# Design review: a minibinder against a Thermosipho methylesterase

The target was protein-glutamate methylesterase from Thermosipho, possibly a single domain of it. Its binding site consisted mostly of loops, with a few helical residues.

Target sequence: MEKVIIAGSAGSPNNVIKILKINQKLNIPILLCIHFSKNAIENFAHNIKNETGHEVIIVKNPIKLKPAVYLAEGGKDLLLKTSEIVNSGIYKDTKTHPSIEVLLNSIAKLNDKNFHIFILGGLGNDGAKIAKTLEEKGIKFYIEKNPSFEYLTNNFLKNLKYHKILGLEEMKNEIIKINKKRR

Starting sequence of the 72-residue minibinder: MTEEEREFGRYMAREFDRLGITDREERVRLYLAEARRFFPGWSEEEIQNFAGETFHDVIDALEEEQARRRRR

Folding the sequences together gives this model.
């Protein structure tokens, strides 16, 4: 089962929603790891559902992945226990939650390369050190072209060789392709 | 985290509130600009890493205080 990760510090919720407006039923799970204020997560989930029509799940207990959009609870992280089971919690004393590092490390422990990791713009370097390991395992990276804040994307690029650099519309089109290839 | 870093966070919360800035991109740009002035010996890497680590906590604290004021 192909899985999509969208990570970053979105300059606005609309950029994530724009990518997710694929105008078709999801056939794959999409995990969001976006640095937001912890108080904004419920509203963000509501807006995604209203604007895209996708099922949105705020993960509170271990759950088997299905075609839906997944968020951690505010102030918590997402972690893959297996290729098919996601959980939410505080797994490491990190500076930010949800932590990109926590999620990407959990993927690095799996023997599964059916991941597509989209990195949006933002600040800092959360998760960037893990990128090389994931790429060496055959996992694909897609990096936002000309983001409003280039620090996070630049920190990921330092560790990647075979990534694609895409604008937001191109990222949406890539997700459409991945959603069709599920079959 | 140092006391100077905590003081910066409190300063930024007050400035966002005083200036009425609510747009996230504007907030981040001001946060970076002010951090450069507050910590002039820091590199750009140090500034942006600090901002990435602390910005959302400052916004959470500001929004919690604003909510408390509305309930009064």
């Amino acid at each position: 089962m192909e899985k999509v990760i969208i990570a970053g510090s979105a300059g606005s919720p609309n950029n994530v929603i724009k990518i997710l407006k694929i105008n078709q039923k999801l056939n794959i799970p999409i995990l969001l790891c976006i640095h937001f204020s912890k108080n904004a997560i419920e509203n963000f989930a509501h807006n995604i559902k209203n604007e895209t029509g996708h099922e949105v799940i705020i993960v509170k207990n271990p759950i088997k992945l299905k075609p839906a959009v997944y968020l951690a609870e505010g102030g918590k992280d997402l972690l893959l226990k297996t290729s098919e089971i996601v959980n939410s919690g505080i797994y490491k004393d990190t500076k930010t939650h949800p932590s990109i590092e926590v999620l990407l490390n959990s993927i690095a422990k799996l023997n599964d390369k059916n991941f597509h990791i989209f990195i949006l713009g933002g600040l800092g370097n959360d998760g960037a050190k893990i990128a090389k390991t994931l790429e060496e395992k055959g996992i694909k990276f897609y990096i936002e072209k000309n983001p409003s804040f280039e620090y996070l994307t630049n920190n990921f690029l330092k560790n990647l060789k075979y990534h694609k650099i895409l604008g937001l519309e191109e990222m949406k089109n890539e997700i459409i392709k991945i959603n069709k290839k599920r079959r | 985290m140092t006391e100077e870093e905590r003081e910066f966070g409190r300063y930024m919360a007050r400035e966002f509130d005083r200036l009425g800035i609510t747009d996230r991109e504007e907030r981040v740009r001001l946060y970076l600009a002010e951090a450069r002035r507050f910590f002039p010996g820091w590199s750009e890497e140090e500034i942006q890493n600090f901002a990435g680590e602390t910005f959302h906590d400052v916004i959470d604290a500001l929004e919690e205080e604003q909510a408390r004021r509305r309930r009064r």

At the start, the binder's second helix lay against target Phe36, Leu123 and Phe149, while its third ran from target Tyr151 past Lys95 to the stretch from His35 to Lys38. All structures and outcomes here were computed predictions, and none was measured in a laboratory.

## Round 1: positions 48 and 53

Changing binder Gln48 to Leu and Glu53 to Thr sharply decreased predicted affinity. Both sat in the third helix, where Gln48 had hydrogen-bonded to the target's Gly124 backbone and touched Tyr151, and Glu53 had rested against target Lys95. The variant could not be placed reliably, so neither substitution could be singled out.

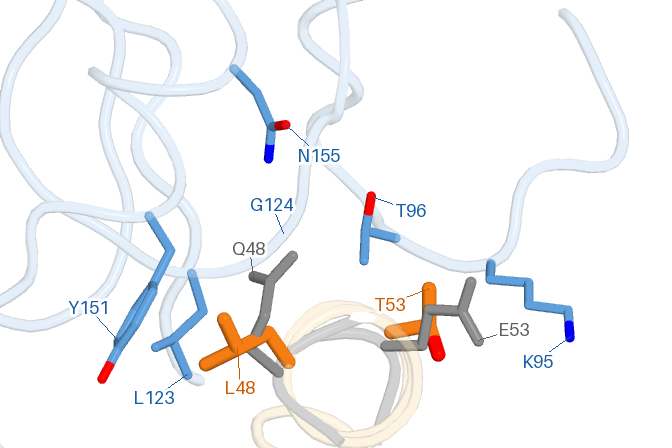
Binder Gln48 to Leu and Glu53 to Thr, with old side chains gray, new ones orange, and target residues including Lys95, Gly124 and Tyr151 blue. In every panel, a dashed line is a polar contact in that particular model; the text counts only contacts that most of the models share.

## Round 2: position 48

Binder Gln48 to Arg, alone, ranked far worse than the starting design. No dependable binding arrangement emerged. A long, positive side chain may have been a poor fit beside target Gly124 and Tyr151.

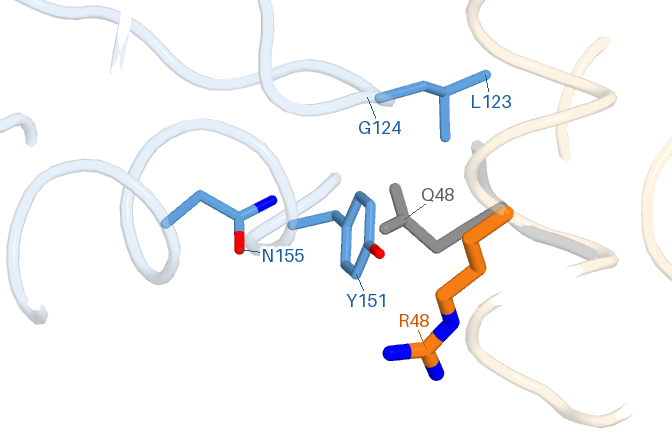
Binder Gln48 to Arg, with target Leu123, Gly124 and Tyr151.

## Round 3: position 52

With binder Gly52 to Asp, predicted affinity increased, making this the best design so far. Glycine, in the third helix, had only grazed target Thr96 and Leu123. Aspartate hydrogen-bonded to target His35 and packed against Leu123, suggesting that its carboxylate reached a polar partner unavailable to glycine. Binder Glu45 and Asn49 also gained hydrogen bonds to target Asn125, although binder Arg24 lost contact with target Phe36.

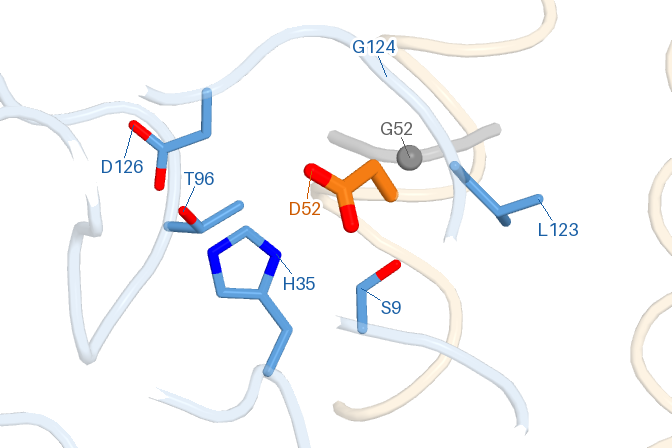
Binder Gly52 to Asp, with target Ser9, His35, Thr96 and Leu123.

## Round 4: positions 28 and 48

Binder Val28 to Leu and Gln48 to Trp weakened the modelled interaction relative to the Asp52 design. In the second helix, leucine kept valine's contacts with target Ala10 and Phe149 but lost Leu123. Tryptophan added target Leu123 and Phe149 to the Tyr151 contact, while binder Glu45 lost its bond to target Asn125. The combined bulk may have disturbed the fit.

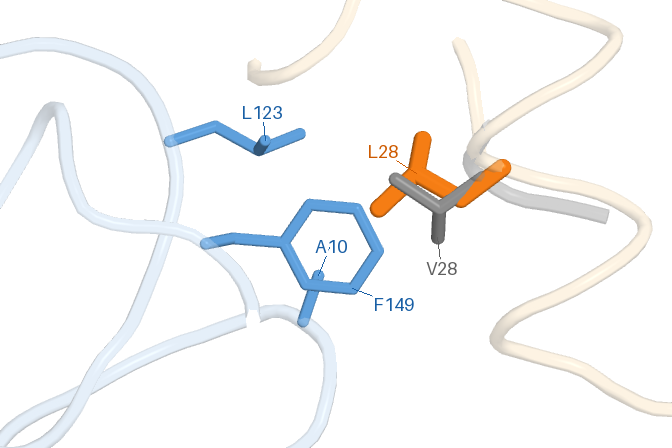
Binder Val28 to Leu, with target Ala10, Leu123 and Phe149.

## Round 5: positions 59 and 60

Binder Ile59 to Met and Asp60 to Thr were predicted to destabilize the complex severely. Ile59 had scarcely reached target Ser37, whereas its third-helix neighbor Asp60 had hydrogen-bonded to Ser37 and the Lys38 backbone. Losing those bonds was a plausible cause, but the substitutions came together and the variant's placement was uncertain.

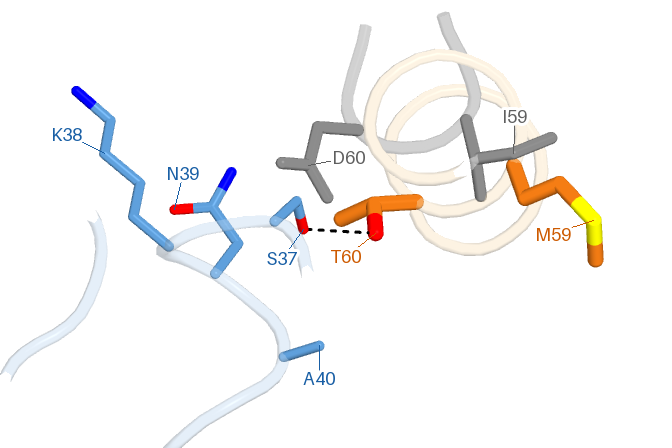
Binder Ile59 to Met and Asp60 to Thr, with target Ser37, Lys38 and Asn39.

## Round 6: positions 45 and 52

Predicted affinity was lower with binder Glu45 to Arg and Asp52 to Ser. Arginine gave up glutamate's bond to target Asn125 and brought a positive charge near target Lys158. Serine still touched target Leu123 but no longer bonded to His35. Repulsion, the lost bonds or both probably outweighed gains elsewhere, including a salt bridge from binder Glu53 to target Lys95.

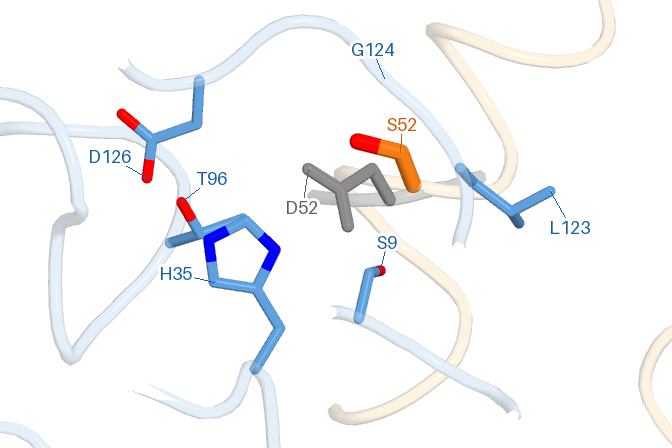
Binder Asp52 to Ser, with target Ser9, His35 and Leu123.

## Round 7: positions 48 and 59

Binder Gln48 to Lys with Ile59 to Val ranked far worse than the best design so far. Lysine preserved the contact with target Tyr151, valine lost a marginal one with target Ser37, and binder Asn49 lost its bond to the target's Asn125 backbone. These modest changes did not explain so large a drop.

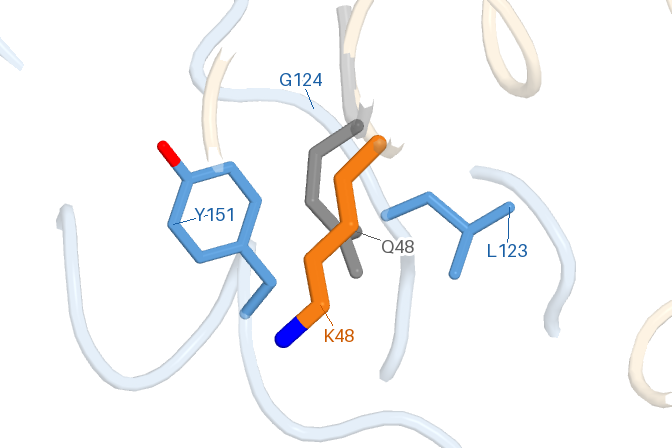
Binder Gln48 to Lys, with target Leu123, Gly124 and Tyr151.

## Round 8: positions 23 and 56

Binder Asp23 to Glu and His56 to Phe strengthened the modelled interaction, and both were carried forward. Position 23, in a loop, made no lasting target contact with either side chain. In the third helix, phenylalanine gave up histidine's bond to the target's His35 backbone, kept the packing against His35, Phe36 and Ser37, and added Ala10. A nonpolar ring probably suited this partly hydrophobic patch, though the substitution was not tested alone.

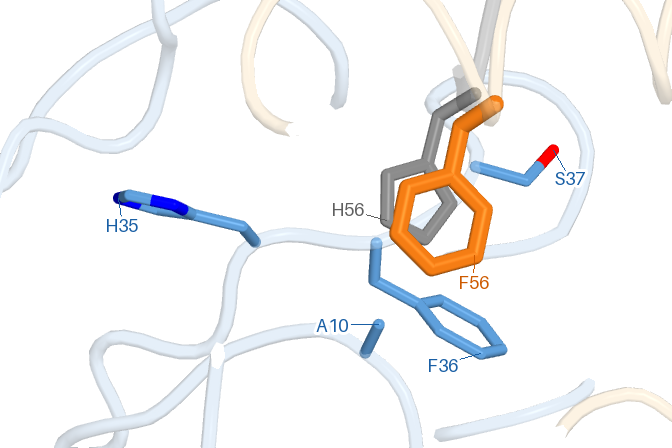
Binder His56 to Phe, with target Ala10, His35, Phe36 and Ser37.

## Round 9: positions 51 and 53

Binder Ala51 to Met and Glu53 to Arg greatly decreased predicted affinity relative to the Phe56 design. Ala51 had brushed target Leu123, and Glu53 had lain against target Lys95. Crowding by methionine or repulsion between arginine and lysine was conceivable, but there was no trustworthy bound structure to check.

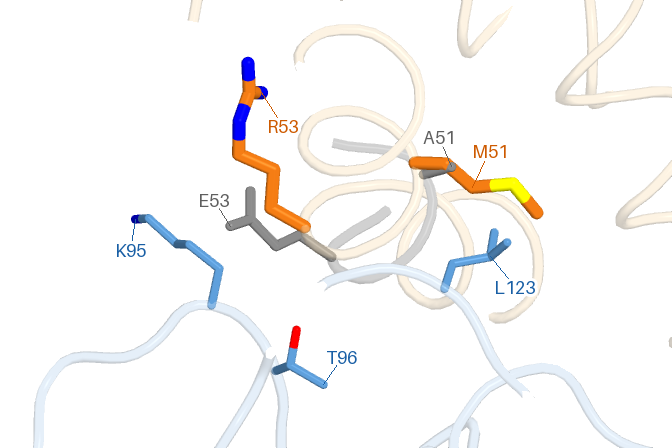
Binder Ala51 to Met and Glu53 to Arg, with target Lys95, Thr96 and Leu123.

## Round 10: position 25

Binder Glu25 to Val left predicted affinity essentially unchanged and was not kept. Both side chains packed against target Phe149 from the second helix, suggesting that this contact needed no charge. Binder Leu32 gained contact with the same ring, while binder Asp52 lost its packing against target His35.

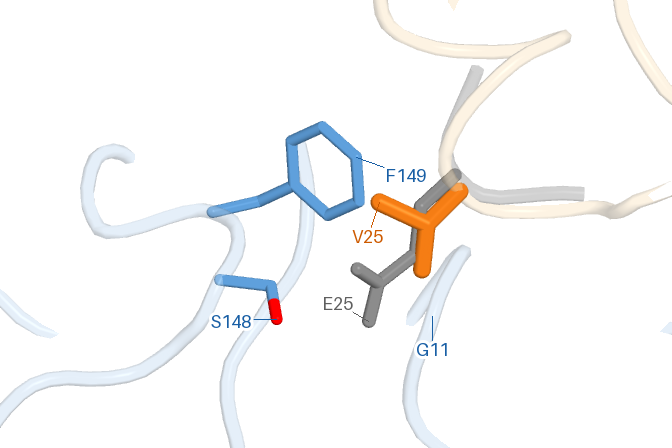
Binder Glu25 to Val, with target Gly11, Ser148 and Phe149.

## Round 11: position 56

After binder Phe56 to Gln, the modelled interaction became much weaker. Glutamine still reached target Phe36 and Ser37 but lost Ala10 and His35, and the bonds from binder Glu45 and Asn49 to target Asn125 disappeared. This single substitution suggested that a flexible, polar side chain could not replace the ring's broad packing surface.

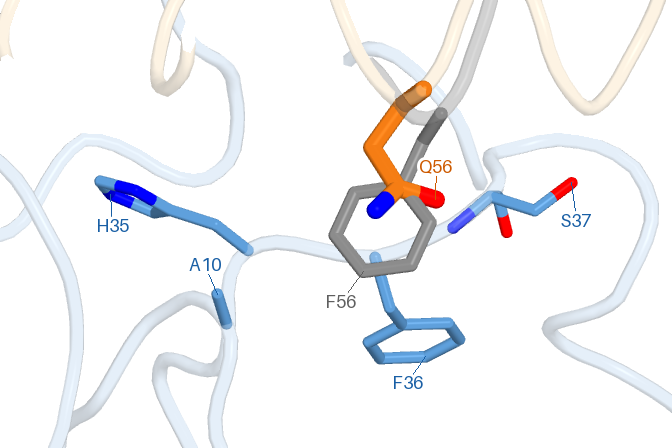
Binder Phe56 to Gln, with target Ala10, His35, Phe36 and Ser37.

## Round 12: position 53

Binder Glu53 to Asp ranked worse than the best design so far. The charge and the contact with target Lys95 remained, but the binder lost its bonds to target Asn125 and the packing of its Asp52 against target His35. New contacts formed with target Phe36, Thr96 and Tyr151, so the shorter side chain may have seated the helix differently.

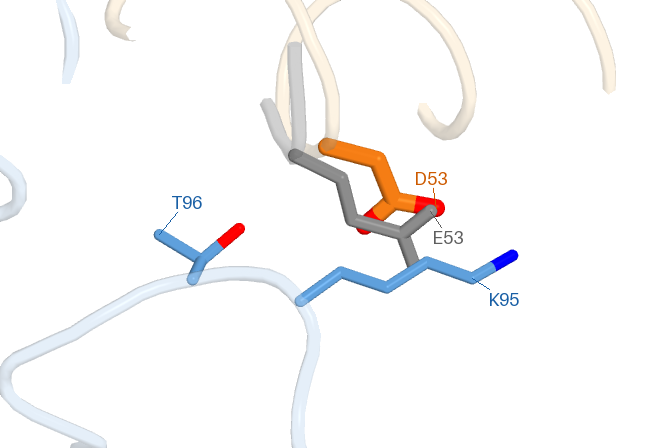
Binder Glu53 to Asp, with target Lys95 and Thr96.

## Round 13: positions 25 and 44

Binder Glu25 to Thr and Glu44 to His gave much lower predicted affinity. Threonine kept the contact with target Phe149, while histidine, in the third helix, lost glutamate's faint contact with target Tyr151. The bonds to target Asn125 vanished again as other contacts formed, leaving the size of the decline unexplained.

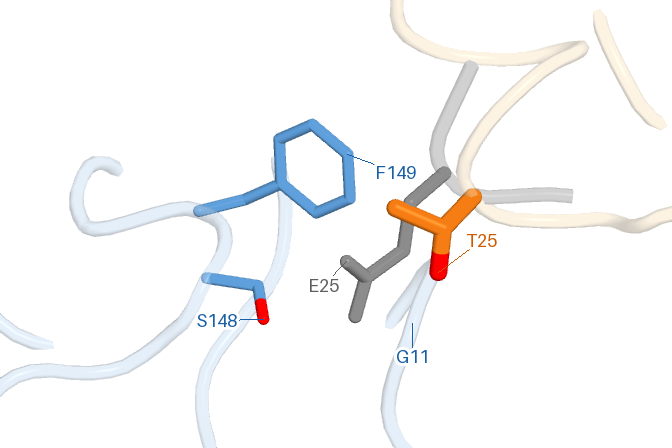
Binder Glu25 to Thr, with target Gly11, Ser148 and Phe149.

## Round 14: positions 24 and 60

Binder Arg24 to Ala with Asp60 to Asn was predicted to destabilize the complex. Alanine removed a second-helix contact with target Pro13. Asparagine stayed against target Asn39 but lost the bond to Ser37, perhaps because an amide accepts hydrogen bonds less strongly than a carboxylate. Either loss could have mattered.

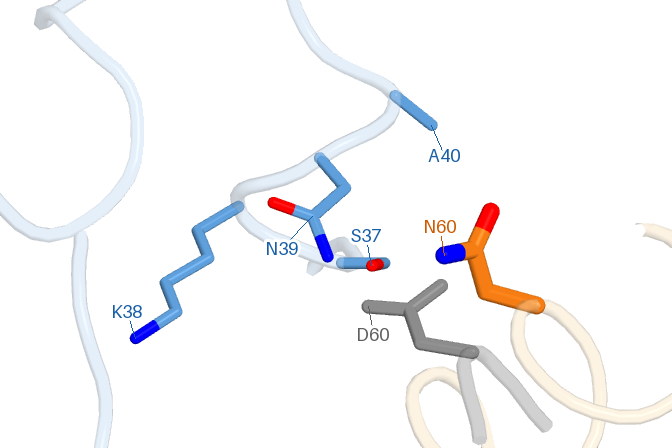
Binder Asp60 to Asn, with target Ser37, Lys38 and Asn39.

## Round 15: positions 24 and 48

Binder Arg24 to Glu and Gln48 to Ala increased predicted affinity, and both joined the best design so far. Glutamate exchanged arginine's contact with target Pro13 for a hydrogen bond to the Gly11 backbone, just before a target helix begins, where negative charge is often favorable. Alanine lost the bond to target Gly124 but still touched Tyr151.

Binder Leu32, Glu44 and Asp52 gained contacts with target Phe149, Tyr151 and Gly124 respectively, although the Asn125 bonds were lost. The small alanine may have allowed a closer fit, but neither substitution was isolated.

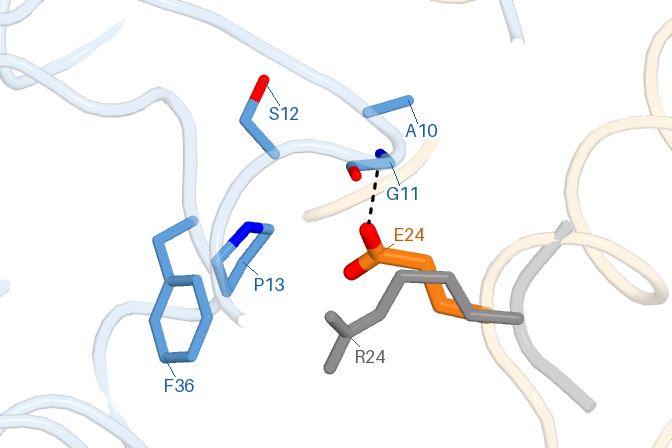
Binder Arg24 to Glu, with target Gly11, Ser12, Pro13 and Phe36.

## Round 16: position 25

Binder Glu25 to Val, now on the Glu24 and Ala48 design, ranked about the same and was not retained. Packing against target Phe149 persisted, while the hydrogen bonds from binder Glu25 and Arg29 to target Ser148 were lost, apparently at little net cost.

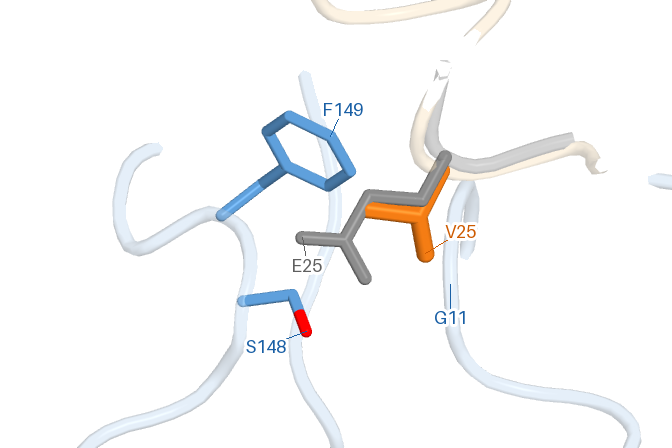
Binder Glu25 to Val, with target Gly11, Ser148 and Phe149.

## Round 17: positions 48 and 49

Binder Ala48 to Thr and Asn49 to Tyr weakened the modelled interaction. Threonine kept the contact with target Tyr151. Where asparagine had only skimmed target Gly124 and Asn125, tyrosine packed against both and hydrogen-bonded to Asn125, so the contacts did not account for the result.

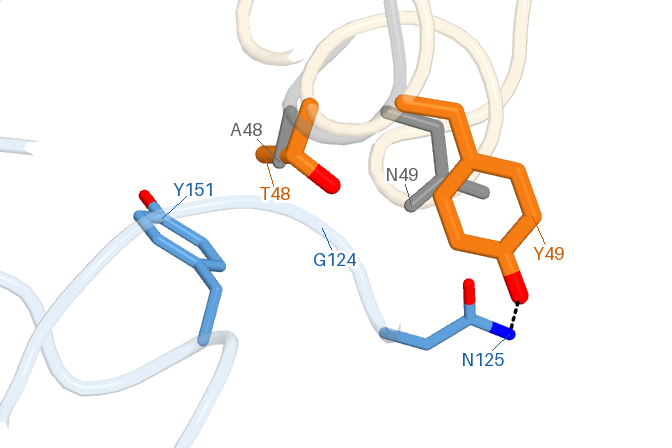
Binder Ala48 to Thr and Asn49 to Tyr, with target Gly124, Asn125 and Tyr151.

## The final design

The best design overall came from round 15, carrying Asp23 to Glu, Arg24 to Glu, Gln48 to Ala, Gly52 to Asp and His56 to Phe. It ranked far better than the start, and its interface was predicted with confidence.

Final sequence: MTEEEREFGRYMAREFDRLGITEEEERVRLYLAEARRFFPGWSEEEIANFADETFFDVIDALEEEQARRRRR

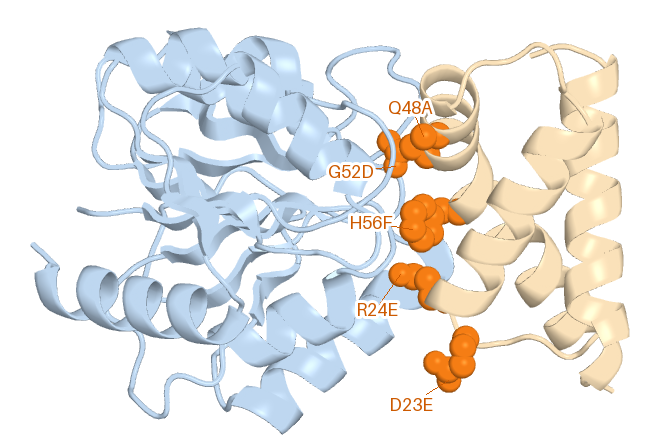
The whole final complex, with the target pale blue, the binder pale orange and side chains that differ from the start as orange spheres.

## What the predictions favored

The clearest preferences lay around target His35. The predictions favored aspartate at binder position 52, which in the final model hydrogen-bonded to target Ser9 and His35, and phenylalanine at 56, covering target Ala10 and His35 to Ser37. Binder Val28 and Leu32 supplied nonpolar packing against target Leu123 and Phe149.

Acidic binder residues surrounded this core: Glu24 at the target's Gly11 backbone, Glu44 at Tyr151, Glu53 at Lys95, and Asp60 at Ser37 to Asn39. Of these, only position 53 was varied alone, with glutamate preferred to aspartate. Binder position 25 tolerated valine, and bonds to target Ser148 and Asn125 appeared dispensable.

Beside target Tyr151, the predictions leaned toward a small alanine at binder position 48, on evidence from paired substitutions. They favored avoiding bulky or positive side chains there, arginine at 45 or 53 near target lysines, and the loss of the ring at 56 or the carboxylates at 52 and 60.